The target is a bacterial transcriptional coactivator p15 (PC4) C-terminal domain-containing protein.

Target sequence: MSDLKYEIKKSIGVIGEGTKGWKKEVNLVSWNERKPKLDIRDWDENHEKMGRGITLSRSEVEELKKLLVAFDPEEMEA

Starting nanobody binder, numbered sequentially along the chain: EVQLVESGGGLVQPGGSLTLSCAASGFTFSIYWMAWYRQAPGKKRELVAGVDLFGSTDYMDSVKGRFTISRDNAKNSVYLQMNSLRAEDTAVYYCAAMSWIGASSDKDYWGQGTLVTVSS

Predicted complex (target, then binder):
Amino acid sequence: MSDLKYEIKKSIGVIGEGTKGWKKEVNLVSWNERKPKLDIRDWDENHEKMGRGITLSRSEVEELKKLLVAFDPEEMEA
Amino acid sequence: EVQLVESGGGLVQPGGSLTLSCAASGFTFSIYWMAWYRQAPGKKRELVAGVDLFGSTDYMDSVKGRFTISRDNAKNSVYLQMNSLRAEDTAVYYCAAMSWIGASSDKDYWGQGTLVTVSS
Repeated sequence: MSDLKYEIKKSIGVIGEGTKGWKKEVNLVSWNERKPKLDIRDWDENHEKMGRGITLSRSEVEELKKLLVAFDPEEMEA
Repeated sequence: EVQLVESGGGLVQPGGSLTLSCAASGFTFSIYWMAWYRQAPGKKRELVAGVDLFGSTDYMDSVKGRFTISRDNAKNSVYLQMNSLRAEDTAVYYCAAMSWIGASSDKDYWGQGTLVTVSS
């Protein structure tokens, strides 16, 4: 399909569901055989196709954890 | 160094056609989402068309059926075929490359733009 190589090294979890069996997943992913990073994106049921997403370094994950612990999702309802 | 170089803009009559080209270098073109944006004077920049790693395309409603985006990974190039041009299509058109992977070390890239003027 494309020149992009990837491997899901560990499934962390599903944080949302889309249409037609697509899910927003959090995984540990190696892109192009490089060191794995935490990855957030939509995937189809068979992990054959993926949407555009974001991949985070270890330090970015550490900072995101701090921010999310402090963030109240109820602020999104205002 | 990353470069996105647009060409093909110009002055055209309503109903006419133009083909924009964007030549890319300095990054792994095949793993980037490629897009054309446009900006008219005094207006916000808007997404015109995009093409992903798998060849899937998306278009803004007002250009659907008139514009066709395509990419050639062997030539590191993306194209926008613009048919049935209208006055409202007048804008500076920008080639953009956005990381599909989305690492912080990946940058989004923008060209300098090419002017398209549709005028009778």

All structures and binding effects described here are computed predictions, not measurements.

How would mutating the binder's isoleucine 31 to tyrosine and alanine 103 to aspartate change its engagement with the target?

Prediction: Engagement strengthens, and this mutant becomes the parent sequence. In CDR1, Ile31 meets only target Leu4, whereas the larger Tyr31 also reaches Asp3 and Asn32. In CDR3, Ala103 grazes target Lys37 and Thr55, while the negatively charged Asp103 forms a salt bridge with the lysine and rests against the threonine. Either mutation, or both, could explain the gain.

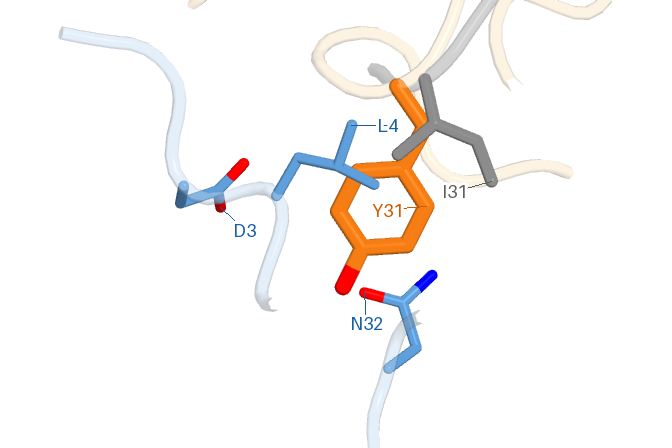
Isoleucine 31 to tyrosine beside target Asp3, Leu4 and Asn32, with the old side chain gray, the new one orange and target residues blue. Here and below, any dashes link polar atoms that lie close in one sampled model; the text follows the consensus of the predictions, so the two can differ.

Should I expect mutating serine 30 to asparagine, serine 105 to tyrosine and aspartate 108 to glutamine to boost binding?

Prediction: No, expect a steep decline. In the parent sequence, Ser30 hydrogen-bonds to target Asp3, Ser105 brushes target Arg34, and Asp108 has no lasting contact. The mutant cannot be placed reliably on the target, so the cause remains unclear.

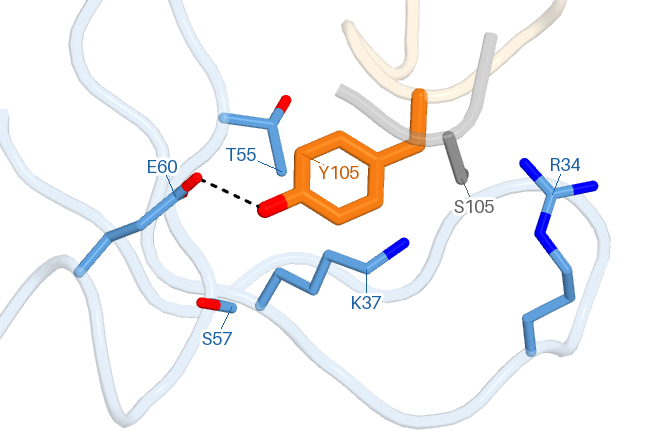
Serine 105 to tyrosine, with target Arg34, Lys37 and Glu60.

Could mutating tryptophan 100 to tyrosine and isoleucine 101 to valine give the binder a tighter hold?

Prediction: No, a looser hold. Both CDR3 positions keep their partners: Tyr100 lies against target Met50, Gly51 and Arg52, and Val101 against target Leu4, Trp31 and Thr55. The tyrosine even adds a hydrogen bond to the Met50 backbone. The contacts do not explain the loss, though smaller side chains may bury less surface.

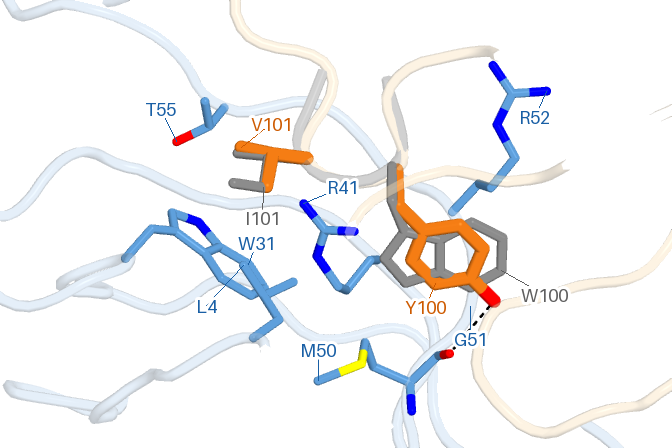
Tryptophan 100 to tyrosine and isoleucine 101 to valine, with target Trp31, Met50 and Arg52.

How would mutating tyrosine 31 to phenylalanine and tryptophan 33 to tyrosine change the binder's engagement?

Prediction: Engagement stays about the same, and the parent sequence is kept. Lacking the hydroxyl, Phe31 retains target Leu4 and Asn32 but loses Asp3. Tyr33 gives up the tryptophan's contact with target Arg52. New hydrogen bonds from binder Trp100 to the target backbone may offset these and other losses.

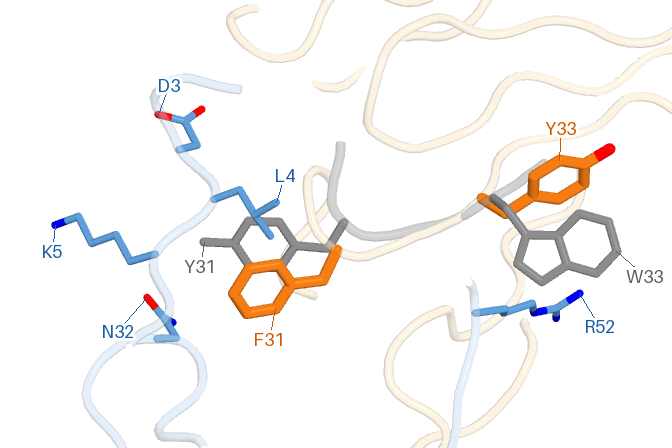
Tyrosine 31 to phenylalanine and tryptophan 33 to tyrosine, with target Asp3, Leu4, Asn32 and Arg52.

Should I expect a boost in binding from mutating tyrosine 31 to glycine, tryptophan 33 to tyrosine and leucine 53 to proline?

Prediction: Yes, a boost is likely, and all three mutations enter the parent sequence. The contacts offer little explanation: Gly31 only skims target Leu4, Tyr33 loses target Arg52, and Pro53 in CDR2 keeps target Leu4 but not Ser2. Binder Phe54 does gain contact with Leu4. Proline's rigid ring may favorably shape CDR2, but its effect is not isolated here.

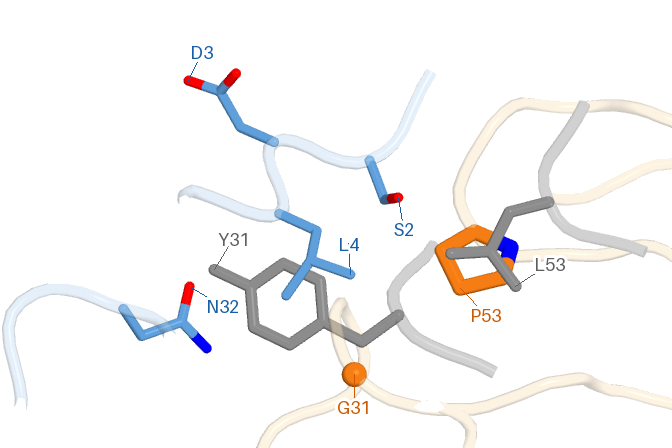
Leucine 53 to proline and tyrosine 31 to glycine, with target Ser2, Asp3, Leu4 and Asn32.

Could mutating serine 30 to threonine, methionine 98 to glutamate and isoleucine 101 to tyrosine tighten the binder's hold?

Prediction: No, a far looser hold, with no dependable bound structure. In the parent sequence, Ser30 touches target Asp3 and Leu4, Met98 grazes target Arg52, and Ile101 fits against target Trp31 and Thr55. A bulky tyrosine might crowd that last site, although any of the three mutations could be responsible.

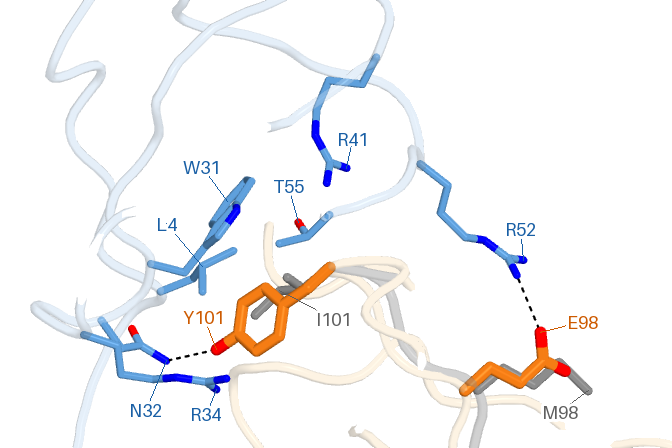
Isoleucine 101 to tyrosine and methionine 98 to glutamate, with target Trp31, Arg52 and Thr55.

How would mutating glycine 55 to tryptophan and glycine 102 to serine affect engagement with the target?

Prediction: Engagement weakens. Trp55 reaches target Met1 and Ser2, where glycine has no stable partner. Ser102 keeps the backbone pairing with target Thr55 and adds a hydrogen bond to the backbone of target Gly53. However, binder Pro53 and Phe54 both lose target Leu4, and that hydrophobic packing may be worth more than the additions.

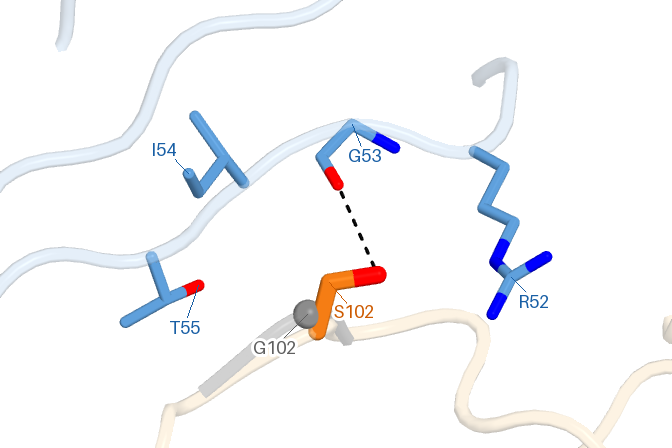
Glycine 102 to serine, with target Gly53, Ile54 and Thr55.

Should I expect mutating phenylalanine 54 to valine to boost binding?

Prediction: No, expect a decline. The aromatic ring in CDR2 lies against target Leu4 and Met50, which the shorter valine scarcely reaches. Binder Trp100 also loses its backbone hydrogen bond to target Arg41. This single mutation suggests that the hydrophobic patch needs a side chain with reach as well as nonpolar character.

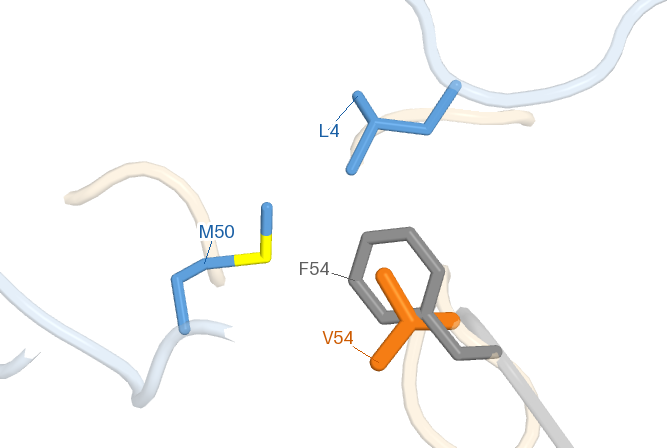
Phenylalanine 54 to valine, with target Leu4 and Met50.

Could mutating glycine 31 to tyrosine give the binder a tighter hold on the target?

Prediction: Yes, a tighter hold, and this mutant becomes the parent sequence. Glycine hardly meets target Leu4, whereas tyrosine spreads across Asp3, Leu4 and Asn32. Binder Ser30 also gains a hydrogen bond to target Asp3, and binder Met98 settles against target Arg52. As the only mutation, Tyr31 earns the credit, probably because its broad ring covers surface that glycine leaves open.

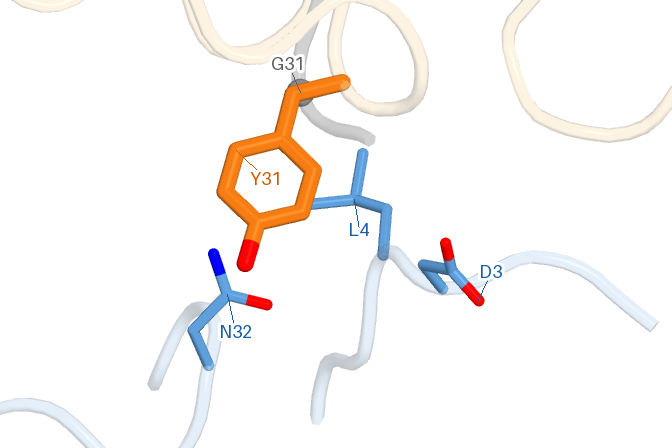
Glycine 31 to tyrosine, with target Asp3, Leu4 and Asn32.

How would mutating proline 53 to tyrosine change the binder's engagement?

Prediction: It weakens engagement greatly. Tyr53 still touches target Leu4 and hydrogen-bonds to its backbone, but the proline's backbone bond to target Ser2 disappears. Binder Ser30 also loses target Asp3, and binder Phe54 loses target Ser2. Despite new contacts elsewhere, the larger residue seems to disturb how CDR1 and CDR2 share the target's N-terminal segment.

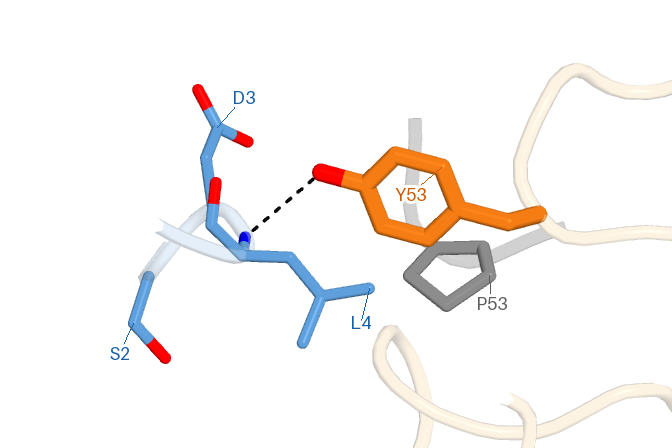
Proline 53 to tyrosine, with target Ser2, Asp3 and Leu4.

Should I expect stronger binding from mutating tyrosine 31 to leucine, methionine 98 to glutamate and serine 104 to proline?

Prediction: No, expect a large decline. No trustworthy complex emerges, leaving only the old contacts as clues. The mutations remove the ring covering target Asp3, Leu4 and Asn32, the methionine beside target Arg52, and the hydroxyl bonded to target Glu60. Proline may also strain CDR3, but these effects cannot be separated.

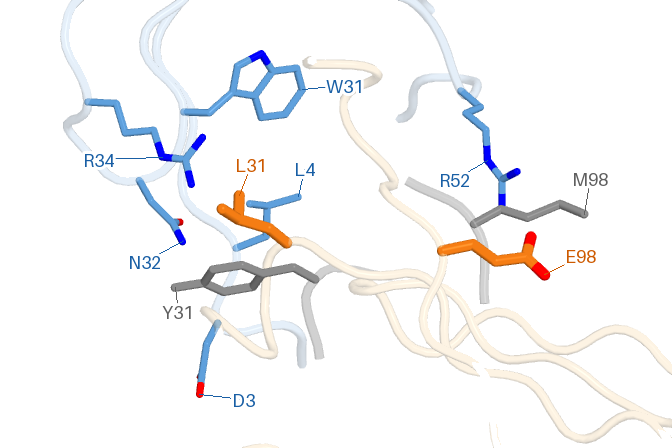
Tyrosine 31 to leucine and methionine 98 to glutamate, with target Leu4, Asn32 and Arg52.

Could mutating proline 53 to lysine, tryptophan 100 to aspartate and aspartate 103 to histidine tighten the hold?

Prediction: No, a much looser hold, and the binder's placement becomes uncertain. In the parent sequence, Pro53 meets target Ser2 and Leu4, while Trp100 spans target Leu4, Trp31, Met50, Gly51 and Arg52. A small, charged aspartate is unlikely to replace that ring, and His103 lacks the negative charge that pairs with target Lys37.

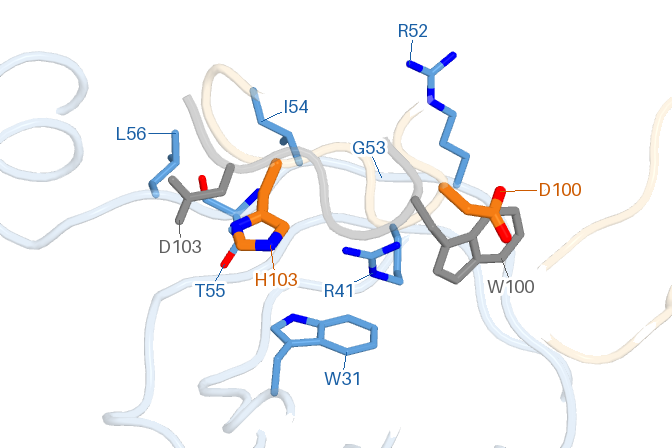
Tryptophan 100 to aspartate and aspartate 103 to histidine, overlaid on the parent sequence's pose, with target Trp31, Arg41, Arg52 and Thr55.

How would mutating tyrosine 31 to arginine, phenylalanine 54 to methionine and glycine 102 to aspartate change engagement?

Prediction: Engagement weakens sharply, with no convincing bound arrangement. Flexible chains replace the binder's Tyr31 and Phe54 rings, which both lean on target Leu4. Aspartate adds bulk and charge where binder Gly102 pairs with the backbone of target Thr55. Each is a plausible cost, and none is singled out.

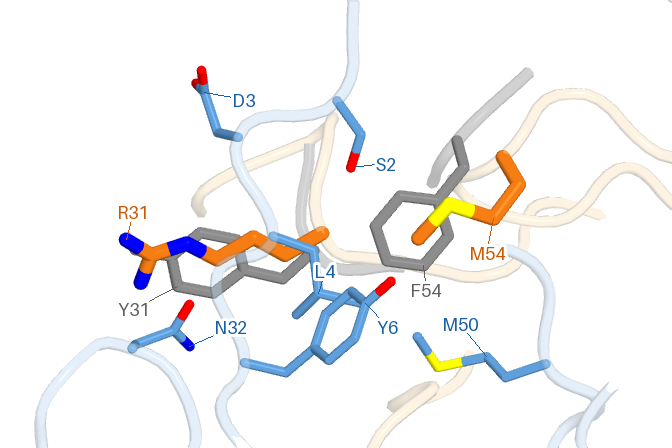
Phenylalanine 54 to methionine and tyrosine 31 to arginine, with target Leu4, Tyr6, Asn32 and Met50.

Should I expect mutating phenylalanine 54 to valine, tryptophan 100 to phenylalanine and aspartate 103 to threonine to boost binding?

Prediction: No, expect a severe decline. Val54 only brushes the target's Leu4, Tyr6 and Met50 patch. Phe100 keeps target Met50, Gly51 and Arg52 but loses Leu4 and Trp31. Neutral Thr103 stays against target Thr55 without the salt bridge to Lys37. The valine is already unfavorable alone, and the other losses probably compound it.

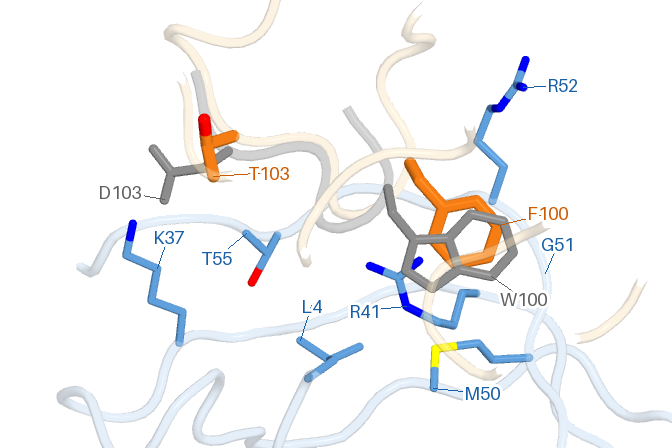
Tryptophan 100 to phenylalanine and aspartate 103 to threonine, with target Lys37, Met50, Arg52 and Thr55.

Could mutating proline 53 to phenylalanine, tryptophan 100 to phenylalanine and isoleucine 101 to valine give a tighter hold?

Prediction: No, a far looser hold. Phe53 retains target Leu4 but lacks the backbone hydrogen bond to Ser2. In CDR3, both smaller residues lose target Leu4, and Phe100 also loses target Trp31. All three replacements are hydrophobic, which suggests that size and shape matter here too.

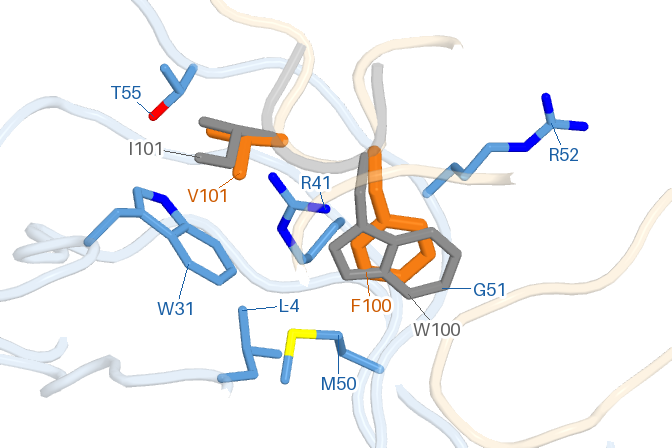
Tryptophan 100 to phenylalanine and isoleucine 101 to valine, with target Leu4, Trp31 and Met50.

How would mutating tyrosine 31 to glycine, methionine 98 to glutamate and serine 99 to aspartate alter engagement?

Prediction: Engagement becomes much weaker. Glu98 trades packing against target Arg52 for a salt bridge, but Asp99 loses the serine's backbone hydrogen bond to that arginine. Gly31 gives up the ring's coverage of target Asp3, Leu4 and Asn32, a loss already predicted to matter alone. The new charge pair apparently cannot compensate.

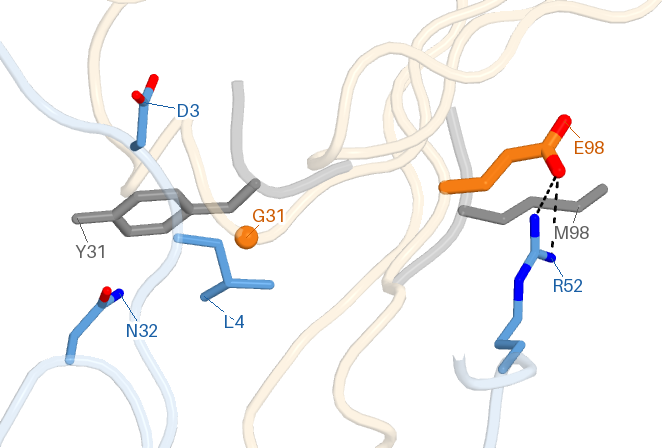
Tyrosine 31 to glycine and methionine 98 to glutamate, with target Asp3, Leu4, Asn32 and Arg52.

Should I expect mutating serine 30 to arginine, methionine 98 to glutamate and glycine 102 to serine to improve binding?

Prediction: No, expect a decline. Arg30 touches target Met1 instead of hydrogen-bonding to Asp3, and binder Tyr31 loses that aspartate too. Glu98 again pairs with target Arg52, and Ser102 again bonds to the backbone of target Gly53. These polar gains may not repay the loss at Asp3 or the cost of shedding water.

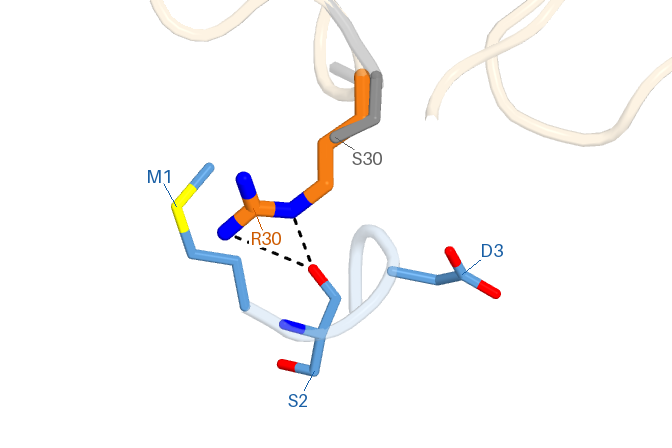
Serine 30 to arginine, with target Met1, Ser2 and Asp3.

Could mutating tyrosine 31 to methionine and serine 104 to arginine tighten the binder's hold?

Prediction: No, a much looser hold. Met31 keeps target Leu4 and Asn32 and reaches Arg34, but loses Asp3. Arg104 hardly touches target Glu60, so the serine's hydrogen bond goes without a salt bridge replacing it. Arginine may be too long for this spot, although the two mutations' shares are unknown.

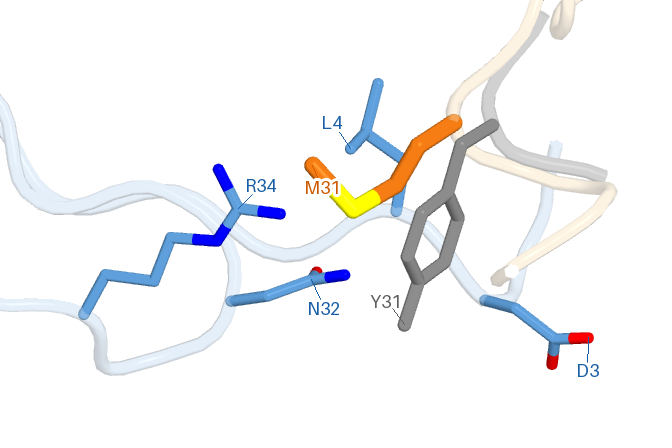
Tyrosine 31 to methionine, with target Asp3, Leu4, Asn32 and Arg34.

The best design overall is the parent sequence that results from mutating glycine 31 to tyrosine. It is predicted to bind far better than the start, with a confidently modelled interface. Relative to the start, it carries isoleucine 31 to tyrosine, tryptophan 33 to tyrosine, leucine 53 to proline and alanine 103 to aspartate.

Final sequence: EVQLVESGGGLVQPGGSLTLSCAASGFTFSYYYMAWYRQAPGKKRELVAGVDPFGSTDYMDSVKGRFTISRDNAKNSVYLQMNSLRAEDTAVYYCAAMSWIGDSSDKDYWGQGTLVTVSS

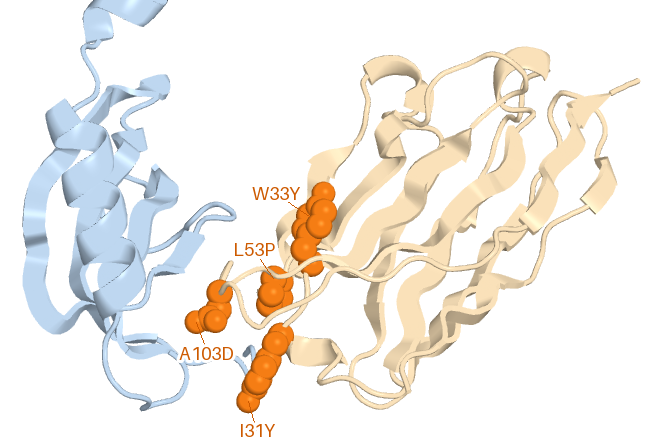
The whole final complex, with the target pale blue, the binder pale orange and side chains that differ from the start as orange spheres.

The predictions favor a binder that surrounds target Leu4 with well-fitted, largely nonpolar side chains. Single mutations give the clearest support, favoring tyrosine over glycine at binder position 31, compact proline over tyrosine at 53, and phenylalanine over valine at 54. Phenylalanine also appears tolerable at 31. In CDR3, they favor the large Trp100 and branched Ile101 against the target surface around Trp31, Met50 and Arg52, with backbone hydrogen bonds to target Arg41 and Thr55.

Around this core, the predictions favor short polar residues: binder Ser30 at target Asp3, Ser99 at target Arg52, acidic Asp103 at target Lys37, and Ser104 at target Glu60. They also favor keeping binder Met98 and Gly102. These preferences, like those at 100 and 101, rest on combined mutations and are less certain.

The predictions argue against shrinking the hydrophobic core, placing an aromatic ring at 53, or swapping the serines at 30 and 104 for arginine. Every mutant with glutamate at 98 also fares worse, even when it pairs with target Arg52, so a new salt bridge should be weighed against the packing and hydrogen bonds lost alongside it.